# Fitting a nanobody to a helix-hairpin-helix protein

A tryptophan, with its broad, flat ring, sits on a helix of the site studied here. Its neighbours include a proline, a valine, a glutamine and several glutamates, so greasy and polar surfaces lie side by side. The target is a helix-hairpin-helix domain-containing protein from a Planctomycetota bacterium, and the sequence may represent just one of its domains.

Target: MVELDRAERKTARFEVDLNSADWPELVQLPQIGETLAKRIVESRRSQGAFRTHQDLLRVRGIGPKTLDLIRPHLRPLPEQGTLAQK

Starting binder, a nanobody (VHH) of 119 residues: EVQLVESGGGLVQPGGSLRLSCAASGFTLGDYNMSWVRQAPGKGLEWVSYINYKDGSKNYADSVKGRFTISRDNSKNTLYLQMNSLRAEDTASYYCARLGDDYSFERVWGQGTLVTVSS

Here is the predicted structure of the unmutated complex.
């Protein structure tokens, strides 16, 4: 029997769409549990879609360190990103 | 000490069924949110299913909704994934995962069990 250790202790990479993923998919991200995942969903529902990954900072409990850890697992956003709108 | 051991994978024809098991040791499975993830050959990880430990609510990726069912038996400390109506694109190594709380890096995965769907 061959011991395959490829999935253990690896930094797994998901491709998560920030604006369409339900909170259980968001929980797969590093440092994101149910509370933060649900806040992300609530924020996009109440404050509109995230236009950039940095918009995650508007979510209470998500700071720059957490954003940096999860950003590699996030699918790029397709719109103009940083364009402000009123 | 903390371990997850998946079993039940194998070769199956399209349209067939398999039940995967994930035996937990070193912790009480019913105290943690759990998920199934999979990795197809040459692909990244894909989330499959989730079960909440408090209320037992279940969630599924769109690609498996209606075909897969996550469940647990706390008396056996075991998580299950019932997979019906299997398709070639379901071919992957399947892993169960114990999920952590917010700000945690503590995620525990098993070794995986291979499911091959081929005619």
């Amino acid at each position: 029997m061959v011991e395959l250790d490829r999935a253990e202790r690896k930094t797994a990479r998901f491709e998560v769409d920030l604006n369409s993923a339900d909170w259980p998919e968001l929980v797969q991200l590093p440092q994101i549990g149910e509370t933060l995942a649900k806040r992300i969903v609530e924020s996009r529902r109440s404050q509109g879609a995230f236009r950039t990954h940095q918009d995650l900072l508007r979510v209470r409990g998500i700071g720059p360190k957490t954003l940096d850890l999860i950003r590699p697992h996030l699918r790029p956003l397709p719109e103009q990103g940083t364009l402000a709108q009123k | 000490e903390v371990q997850l051991v998946e079993s039940g994978g194998g070769l199956v024809q399209p349209g067939g069924s398999l039940r995967l098991s994930c035996a937990a040791s070193g912790f009480t499975l019913g105290d943690y949110n759990m998920s199934w993830v999979r990795q197809a050959p040459g692909k990244g990880l894909e989330w499959v299913s989730y079960i909440n430990y408090k209320d037992g609510s279940k969630n599924y990726a769109d690609s498996v909704k209606g075909r897969f069912t996550i469940s647990r038996d706390n008396s056996k400390n075991t998580l299950y994934l019932q997979m019906n109506s299997l398709r070639a694109e379901d071919t992957a190594s399947y892993y169960c995962a114990r999920l952590g709380d917010d700000y945690s890096f503590e995620r525990v995965w098993g070794q995986g069990t291979l499911v091959t769907v081929s005619s």

All structures and binding effects described here are computed predictions, and none is a measurement. Numbering runs sequentially along each chain and follows no antibody scheme.

The tryptophan is target W23, which meets the binder's CDR2. The binder's framework lies against target A12 to F14 and P24, E25 and Q28, while CDR3 reaches from V27 to L36 and on to G61 and L69. Each trial makes substitutions in the binder and is compared with the working design, the best one so far.

## Trial 1: S35E

Binder S35, in CDR1, forms a hydrogen bond with target Q28. Following S35E, the complex shows severely impaired predicted binding. No reliable pose emerges, so the glutamate's contacts are unknown. A longer, charged side chain probably cannot fit where the small hydroxyl sits.

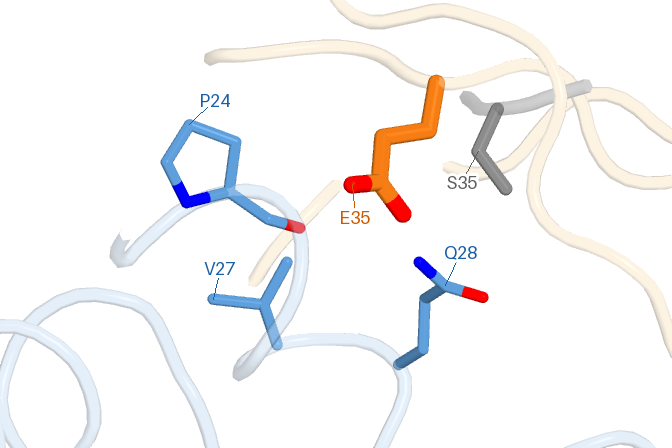
S35E near target P24, V27 and Q28, with the old side chain gray, the new one orange and target residues blue. Each close-up shows one of several predicted models, with close polar atoms joined by dashes; the discussion ignores those that don't recur across predictions.

## Trial 2: L99G

Binder L99, in CDR3, rests against target V27. L99G is a predicted regression from the working design. Glycine keeps no stable contact, the pose moves, and binder D102 loses its contacts with target G33 and its packing against T35. Leucine may both cover the valine and steady the loop that follows.

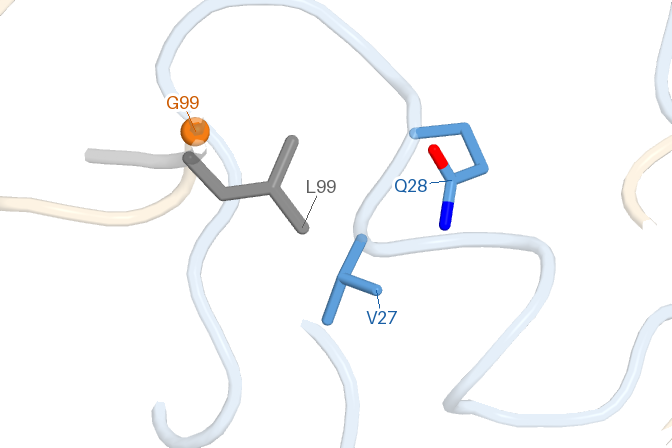
L99G beside target V27 and Q28.

## Trial 3: S35Y

Tyrosine now replaces the serine that bonds to target Q28. With S35Y in place, the target is predicted to be engaged far worse than by the working design. The model finds no dependable arrangement. Since a neutral ring fails as glutamate does, limited room is a likelier explanation than charge alone.

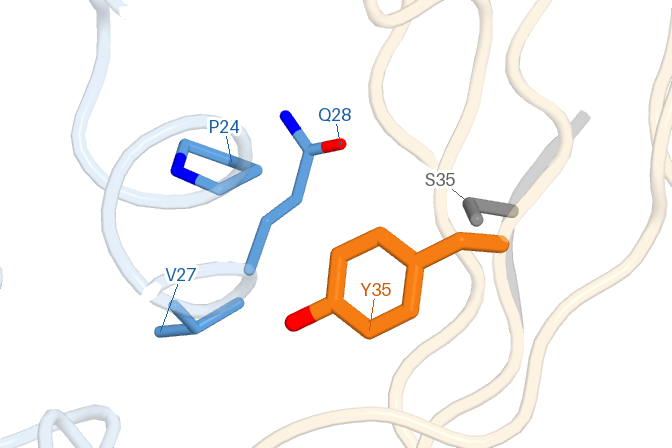
S35Y with target P24, V27 and Q28.

## Trial 4: N52G+D102N+S104T+F105A

Binder N52, in CDR2, bonds to target E34. In CDR3, D102 lies against target G33, T35 and L36 and bonds to the backbone of G33 and L36. Binder S104 pairs its backbone with that of target Q31, and F105 touches Q31 and L69.

Following these substitutions, predicted binding is impaired. The pose is uncertain, and the loss cannot be assigned to any one change.

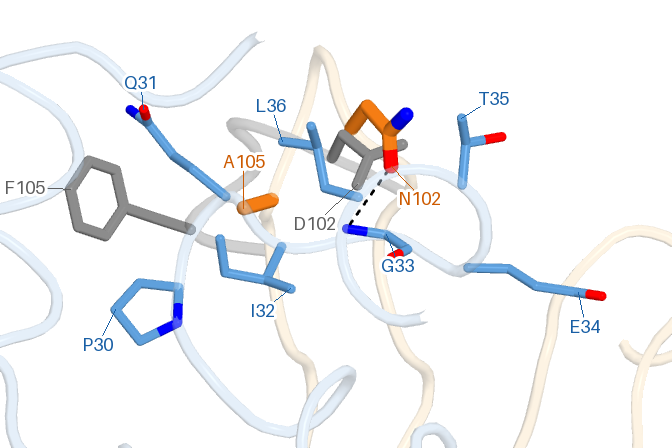
D102N and F105A along the target stretch from P30 to L36.

## Trial 5: N59L+L99F+D101W+R107I

Binder N59, in CDR2, touches target P24, L99 touches V27, and D101 only grazes Q31 and G33. Binder R107, in CDR3, lies against target Q28 and bonds to the backbone of V27, Q28 and L29.

The set is a large predicted regression, with no trustworthy pose. Isoleucine cannot supply arginine's side-chain hydrogen bonds, and the new rings may crowd the interface, but these effects cannot be separated.

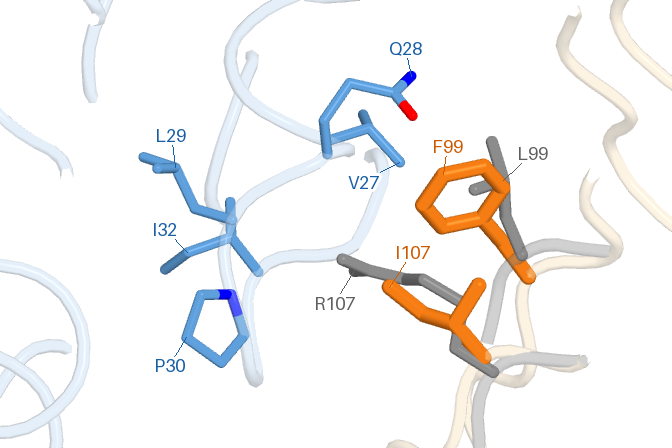
R107I and L99F overlaid on the earlier design's pose, near target V27, Q28, L29, P30 and I32.

## Trial 6: D102S

Binder D102 meets target G33, T35 and L36, where a loop enters a helix. With D102S in place, the target is predicted to be engaged worse than by the working design.

Serine makes no lasting contact, and the binder shifts. Its N59 gains target W23, but Y50 loses P24, and Y103 loses both L36 and its backbone pairing with Q31. The start of a helix exposes backbone NH groups that suit a carboxylate, so aspartate probably anchors the loop in a way that short, neutral serine cannot.

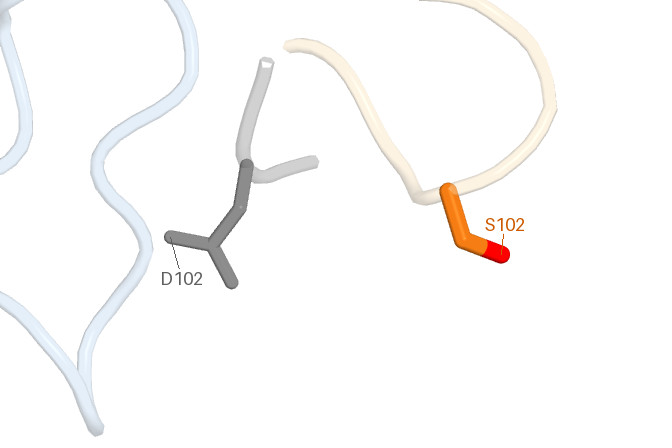
D102S, with the old binder overlaid on the new pose and no target residue near enough to draw.

## Trial 7: Y50W

Binder Y50, in CDR2, nestles against target W23, P24, V27 and E34, and forms a hydrogen bond with E34. Following Y50W, predicted binding is severely impaired, and no credible pose remains. Tryptophan is still aromatic, but it is wider and lacks the hydroxyl. This spot seems to need tyrosine's particular shape and polar tip.

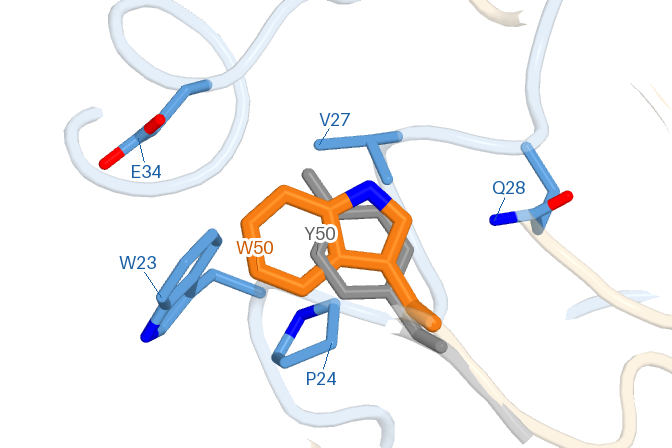
Y50W among target W23, P24, V27, Q28 and E34.

## Trial 8: Y50P

Proline replaces the same tyrosine, which spans target W23, P24, V27 and E34. Y50P is a large predicted regression from the working design, and the model cannot place the binder with confidence. Proline offers neither the aromatic face nor the hydroxyl, and it may also distort the binder's β-strand.

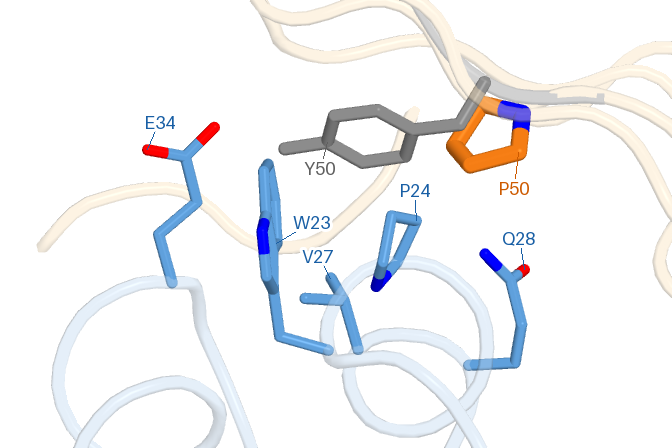
Y50P overlaid on the earlier design's pose, with target W23, P24, V27, Q28 and E34.

## Trial 9: N33L+D101P+Y103F+R107A

Binder N33, in CDR1, brushes target E34, and D101 brushes Q31 and G33. Binder Y103, in CDR3, bonds through its backbone to target Q31, lies against L36 and G61, and bonds to the G61 backbone. Binder R107 holds the target backbone from V27 to L29.

With these substitutions in place, predicted engagement is far worse, and the pose is unresolved. Losing the arginine is one plausible cause, and a proline that constrains CDR3 is another.

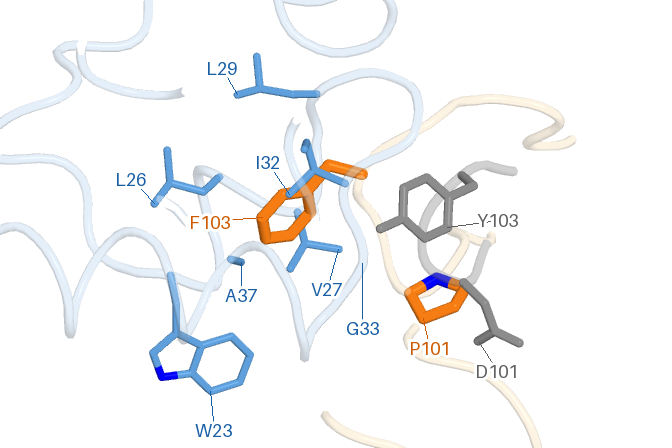
Y103F and D101P overlaid on the earlier design's pose, with target residues including W23, V27, I32 and G33.

## Trial 10: R107D

Binder R107 bonds to the backbone of target V27, Q28 and L29, where a helix ends. Following R107D, the complex shows severely impaired predicted binding and has no reliable pose.

A helix end exposes carbonyl oxygens, which suit a long, positive hydrogen-bond donor. Aspartate is short, negative and unable to donate, which likely explains the loss. The logic mirrors that of binder D102 at the start of the next target helix.

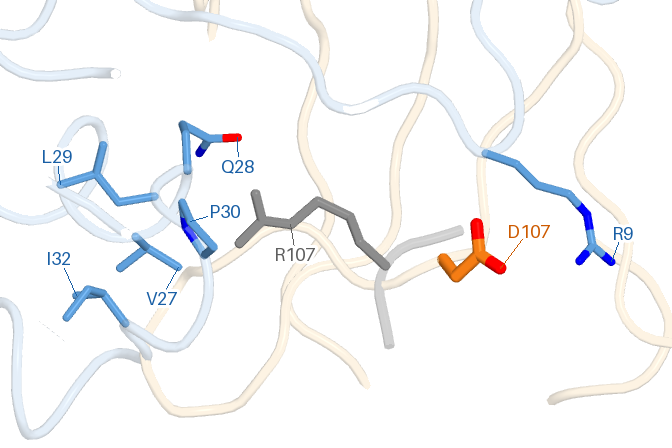
R107D overlaid on the earlier design's pose, near target R9, V27, Q28, L29, P30 and I32.

## Trial 11: Y50W+D102N+Y103W+F105M

Binder Y50 covers the patch around target W23, and D102 holds G33, T35 and L36. Binder Y103 touches target Q31, L36 and G61, while F105 touches Q31 and L69.

The combination is a large predicted regression, without a dependable pose. Y50W is heavily penalized by itself, so this says little about the other substitutions.

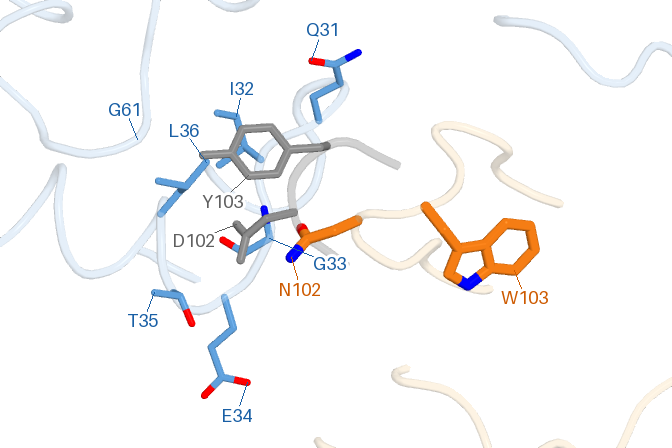
D102N and Y103W beside target Q31 through L36 and G61.

## Trial 12: K54D+L99P+Y103G+S104G

Binder K54, in CDR2, has no regular target partner, and L99 touches target V27. Binder Y103 and S104 both pair with the target Q31 backbone, and Y103 also reaches L36 and G61.

With this set in place, the target is predicted to be engaged far worse, and no clear pose is found. Proline at 99 could misdirect CDR3, though the trial isolates nothing.

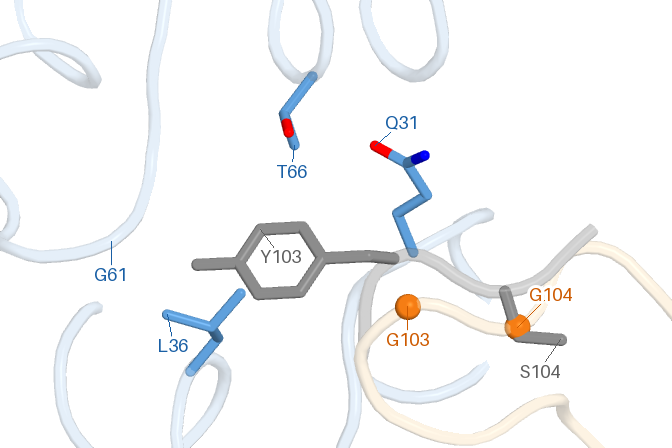
Y103G and S104G near target Q31, L36, G61 and T66.

## Trial 13: Y103Q

Binder Y103 lays its ring against target L36 and G61 and bonds to Q31 and the G61 backbone. Following Y103Q, the complex shows improved predicted binding, and this variant becomes the working design.

Glutamine keeps the backbone pairing with target Q31 and a bond to the G61 backbone, but gives up the ring's packing. The pose shifts, and binder S104 loses its pairing with Q31. The lost contacts do not explain the gain. Perhaps a slimmer side chain lets the loop settle more comfortably.

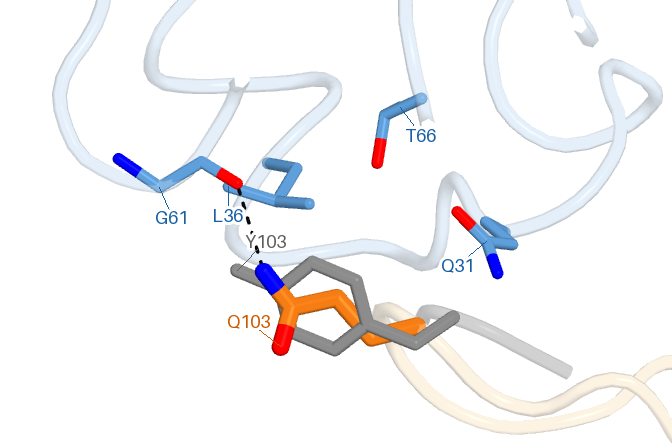
Y103Q with target Q31, L36, G61 and T66.

## Trial 14: G30S+Y53H+Q103G+F105I

Binder G30 in CDR1 and Y53 in CDR2 make no consistent target contact. Binder Q103 bonds to the backbones of target Q31 and G61, and F105 leans on Q31.

The set is a predicted regression from the working design. Binder S30 and H53 stay clear of the target. Binder G103 keeps the Q31 pairing but loses G61, I105 still touches Q31, and S104 regains its pairing. With so much preserved, the cause is unclear.

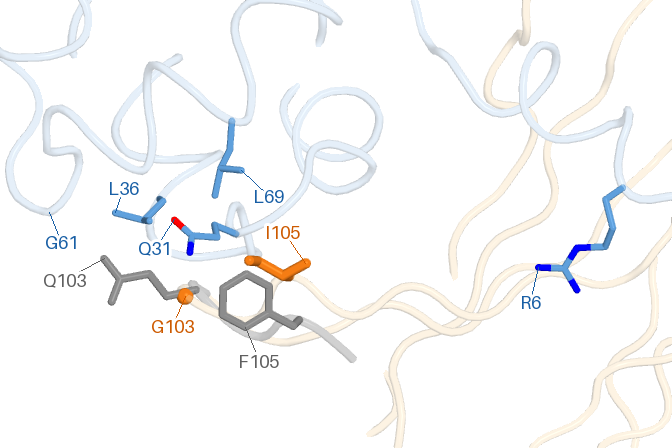
F105I and Q103G near target R6, Q31, L36, G61 and L69.

## Trial 15: S35N+Y50W+S104T+R107V

Binder S35 bonds to target Q28, and Y50 covers W23, P24, V27 and E34. Binder S104 now only skims target Q31, while R107 bonds to the V27 and L29 backbone.

With these substitutions in place, predicted engagement is far worse, and the pose is undetermined. Positions 35, 50 and 107 have each proved sensitive alone, so any of them could be responsible.

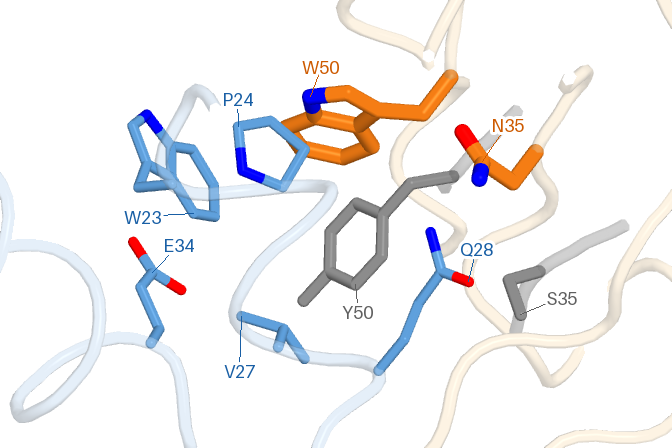
Y50W and S35N beside target W23, P24, V27, Q28 and E34.

## Trial 16: F105N

Binder F105 rests on target Q31. Following F105N, predicted binding is impaired.

Asparagine still touches Q31. Binder L99 gains contact with target Q28 and S104 pairs again with Q31, but D102 loses its bond to the T35 backbone. In this version of the loop, the change may act indirectly by disturbing the aspartate anchor.

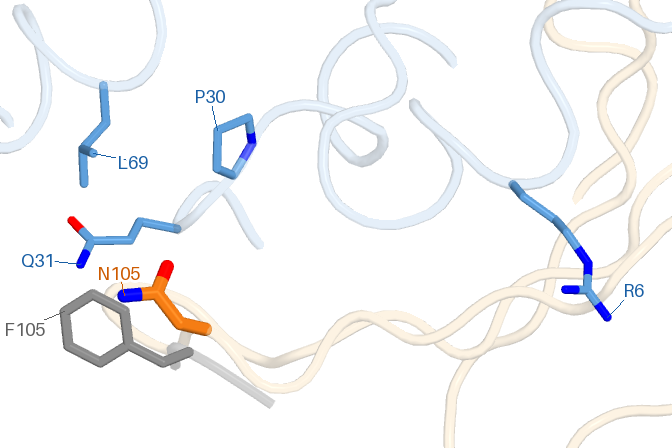
F105N with target R6, P30, Q31 and L69.

## Trial 17: N59D+D102I+S104A+R107K

Binder N59 touches target P24, and S104 skims Q31. Binder D102 bonds to the backbone of target G33, T35 and L36 and to the T35 side chain, while R107 bonds to the V27 and L29 backbone.

This is a large predicted regression, with no convincing pose. Both likely anchors change at once. Isoleucine's side chain cannot accept hydrogen bonds, and lysine keeps arginine's charge but lacks its broad array of donors.

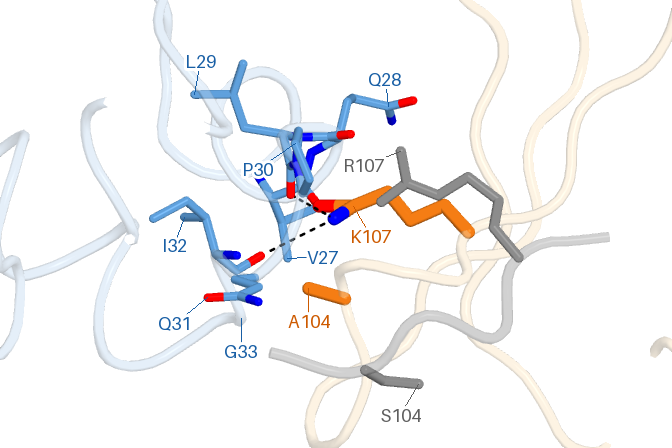
R107K and S104A along the target stretch from V27 to G33.

## Trial 18: N59Y+Q103G+S104G+F105N

Binder N59 touches target P24. Binder Q103 bonds to the backbones of target Q31 and G61, S104 skims Q31, and F105 rests on it.

With these substitutions in place, the target is predicted to be engaged better, and the variant becomes the working design. Binder Y59 lies against both W23 and P24 of the target. The pose shifts, Y50 loses P24, and positions 103 to 105 no longer make stable target contacts.

An aromatic ring suits a tryptophan and proline surface, and the glycines may relax CDR3, but no variant separates these effects. F105N is unfavorable alone in the preceding working design, so its effect either depends on context or is outweighed here.

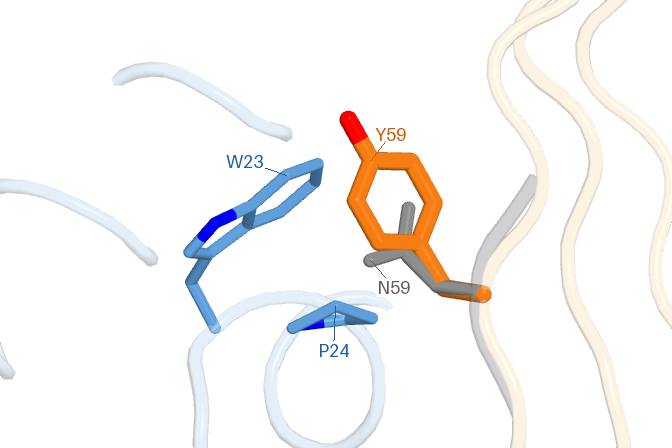
N59Y beside target W23 and P24.

## Trial 19: L99E

Binder L99 now only grazes target V27 and Q28. Following L99E, the complex shows severely impaired predicted binding.

Glutamate touches V27 and bonds to Q28, and the pose moves. Binder N33 gains a bond to target E34, Y50 regains P24, and D102 bonds to the L36 backbone, while framework L45 loses its packing against R13. These added contacts do not explain the result. The cost of burying a charge beside a valine may outweigh them.

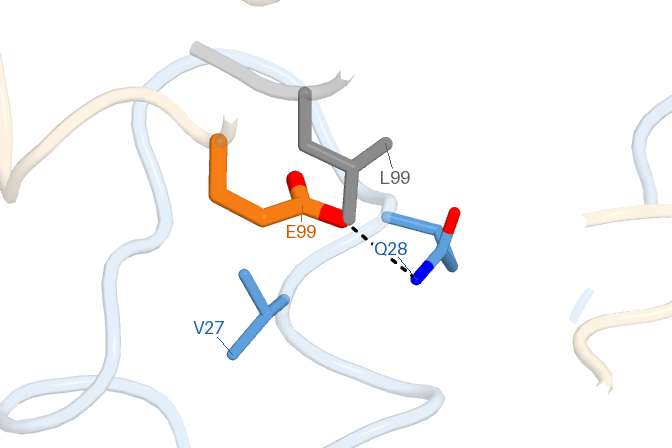
L99E next to target V27 and Q28.

## The resulting design

The best design overall comes from trial 18 and differs from the start by N59Y+Y103G+S104G+F105N. Its predicted binding is far better than that of the starting nanobody, and its interface is modelled with moderate confidence.

Final sequence: EVQLVESGGGLVQPGGSLRLSCAASGFTLGDYNMSWVRQAPGKGLEWVSYINYKDGSKYYADSVKGRFTISRDNSKNTLYLQMNSLRAEDTASYYCARLGDDGGNERVWGQGTLVTVSS

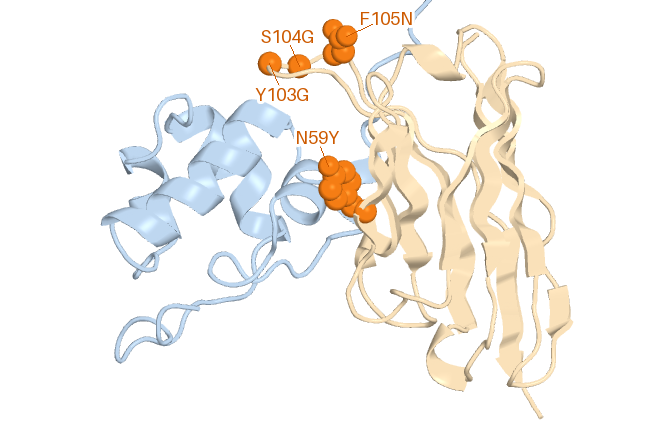
The whole final complex, with the target pale blue, the binder pale orange and side chains that differ from the start as orange spheres.

## What this target wants

The predictions favor complementary charges at the target's helix ends. Binder R107 donates hydrogen bonds to the backbone of target V27 to L29, while D102 accepts them around E34 and T35.

Around target W23, they favor aromatic cover. Binder Y50 meets W23 and V27 and bonds to E34, as N52 also does. Binder Y59 meets W23 and P24, although its benefit is seen only in combination. Target Q28 is best served by the small serine at binder 35, and leucine is preferred at 99 despite its light contact.

The framework completes the modelled interface, with binder V37 against target F14, L45 against A12 to F14, and W47 against P24, E25 and Q28. No trial tests these positions. Binder positions 103 to 105 need neither aromatic side chains nor stable target contacts in the final design.

The predictions disfavor larger residues at binder 35, replacing Y50, glycine or glutamate at 99, and removing the charge at 102 or reversing it at 107. They also warn against judging a design by how many contacts it makes.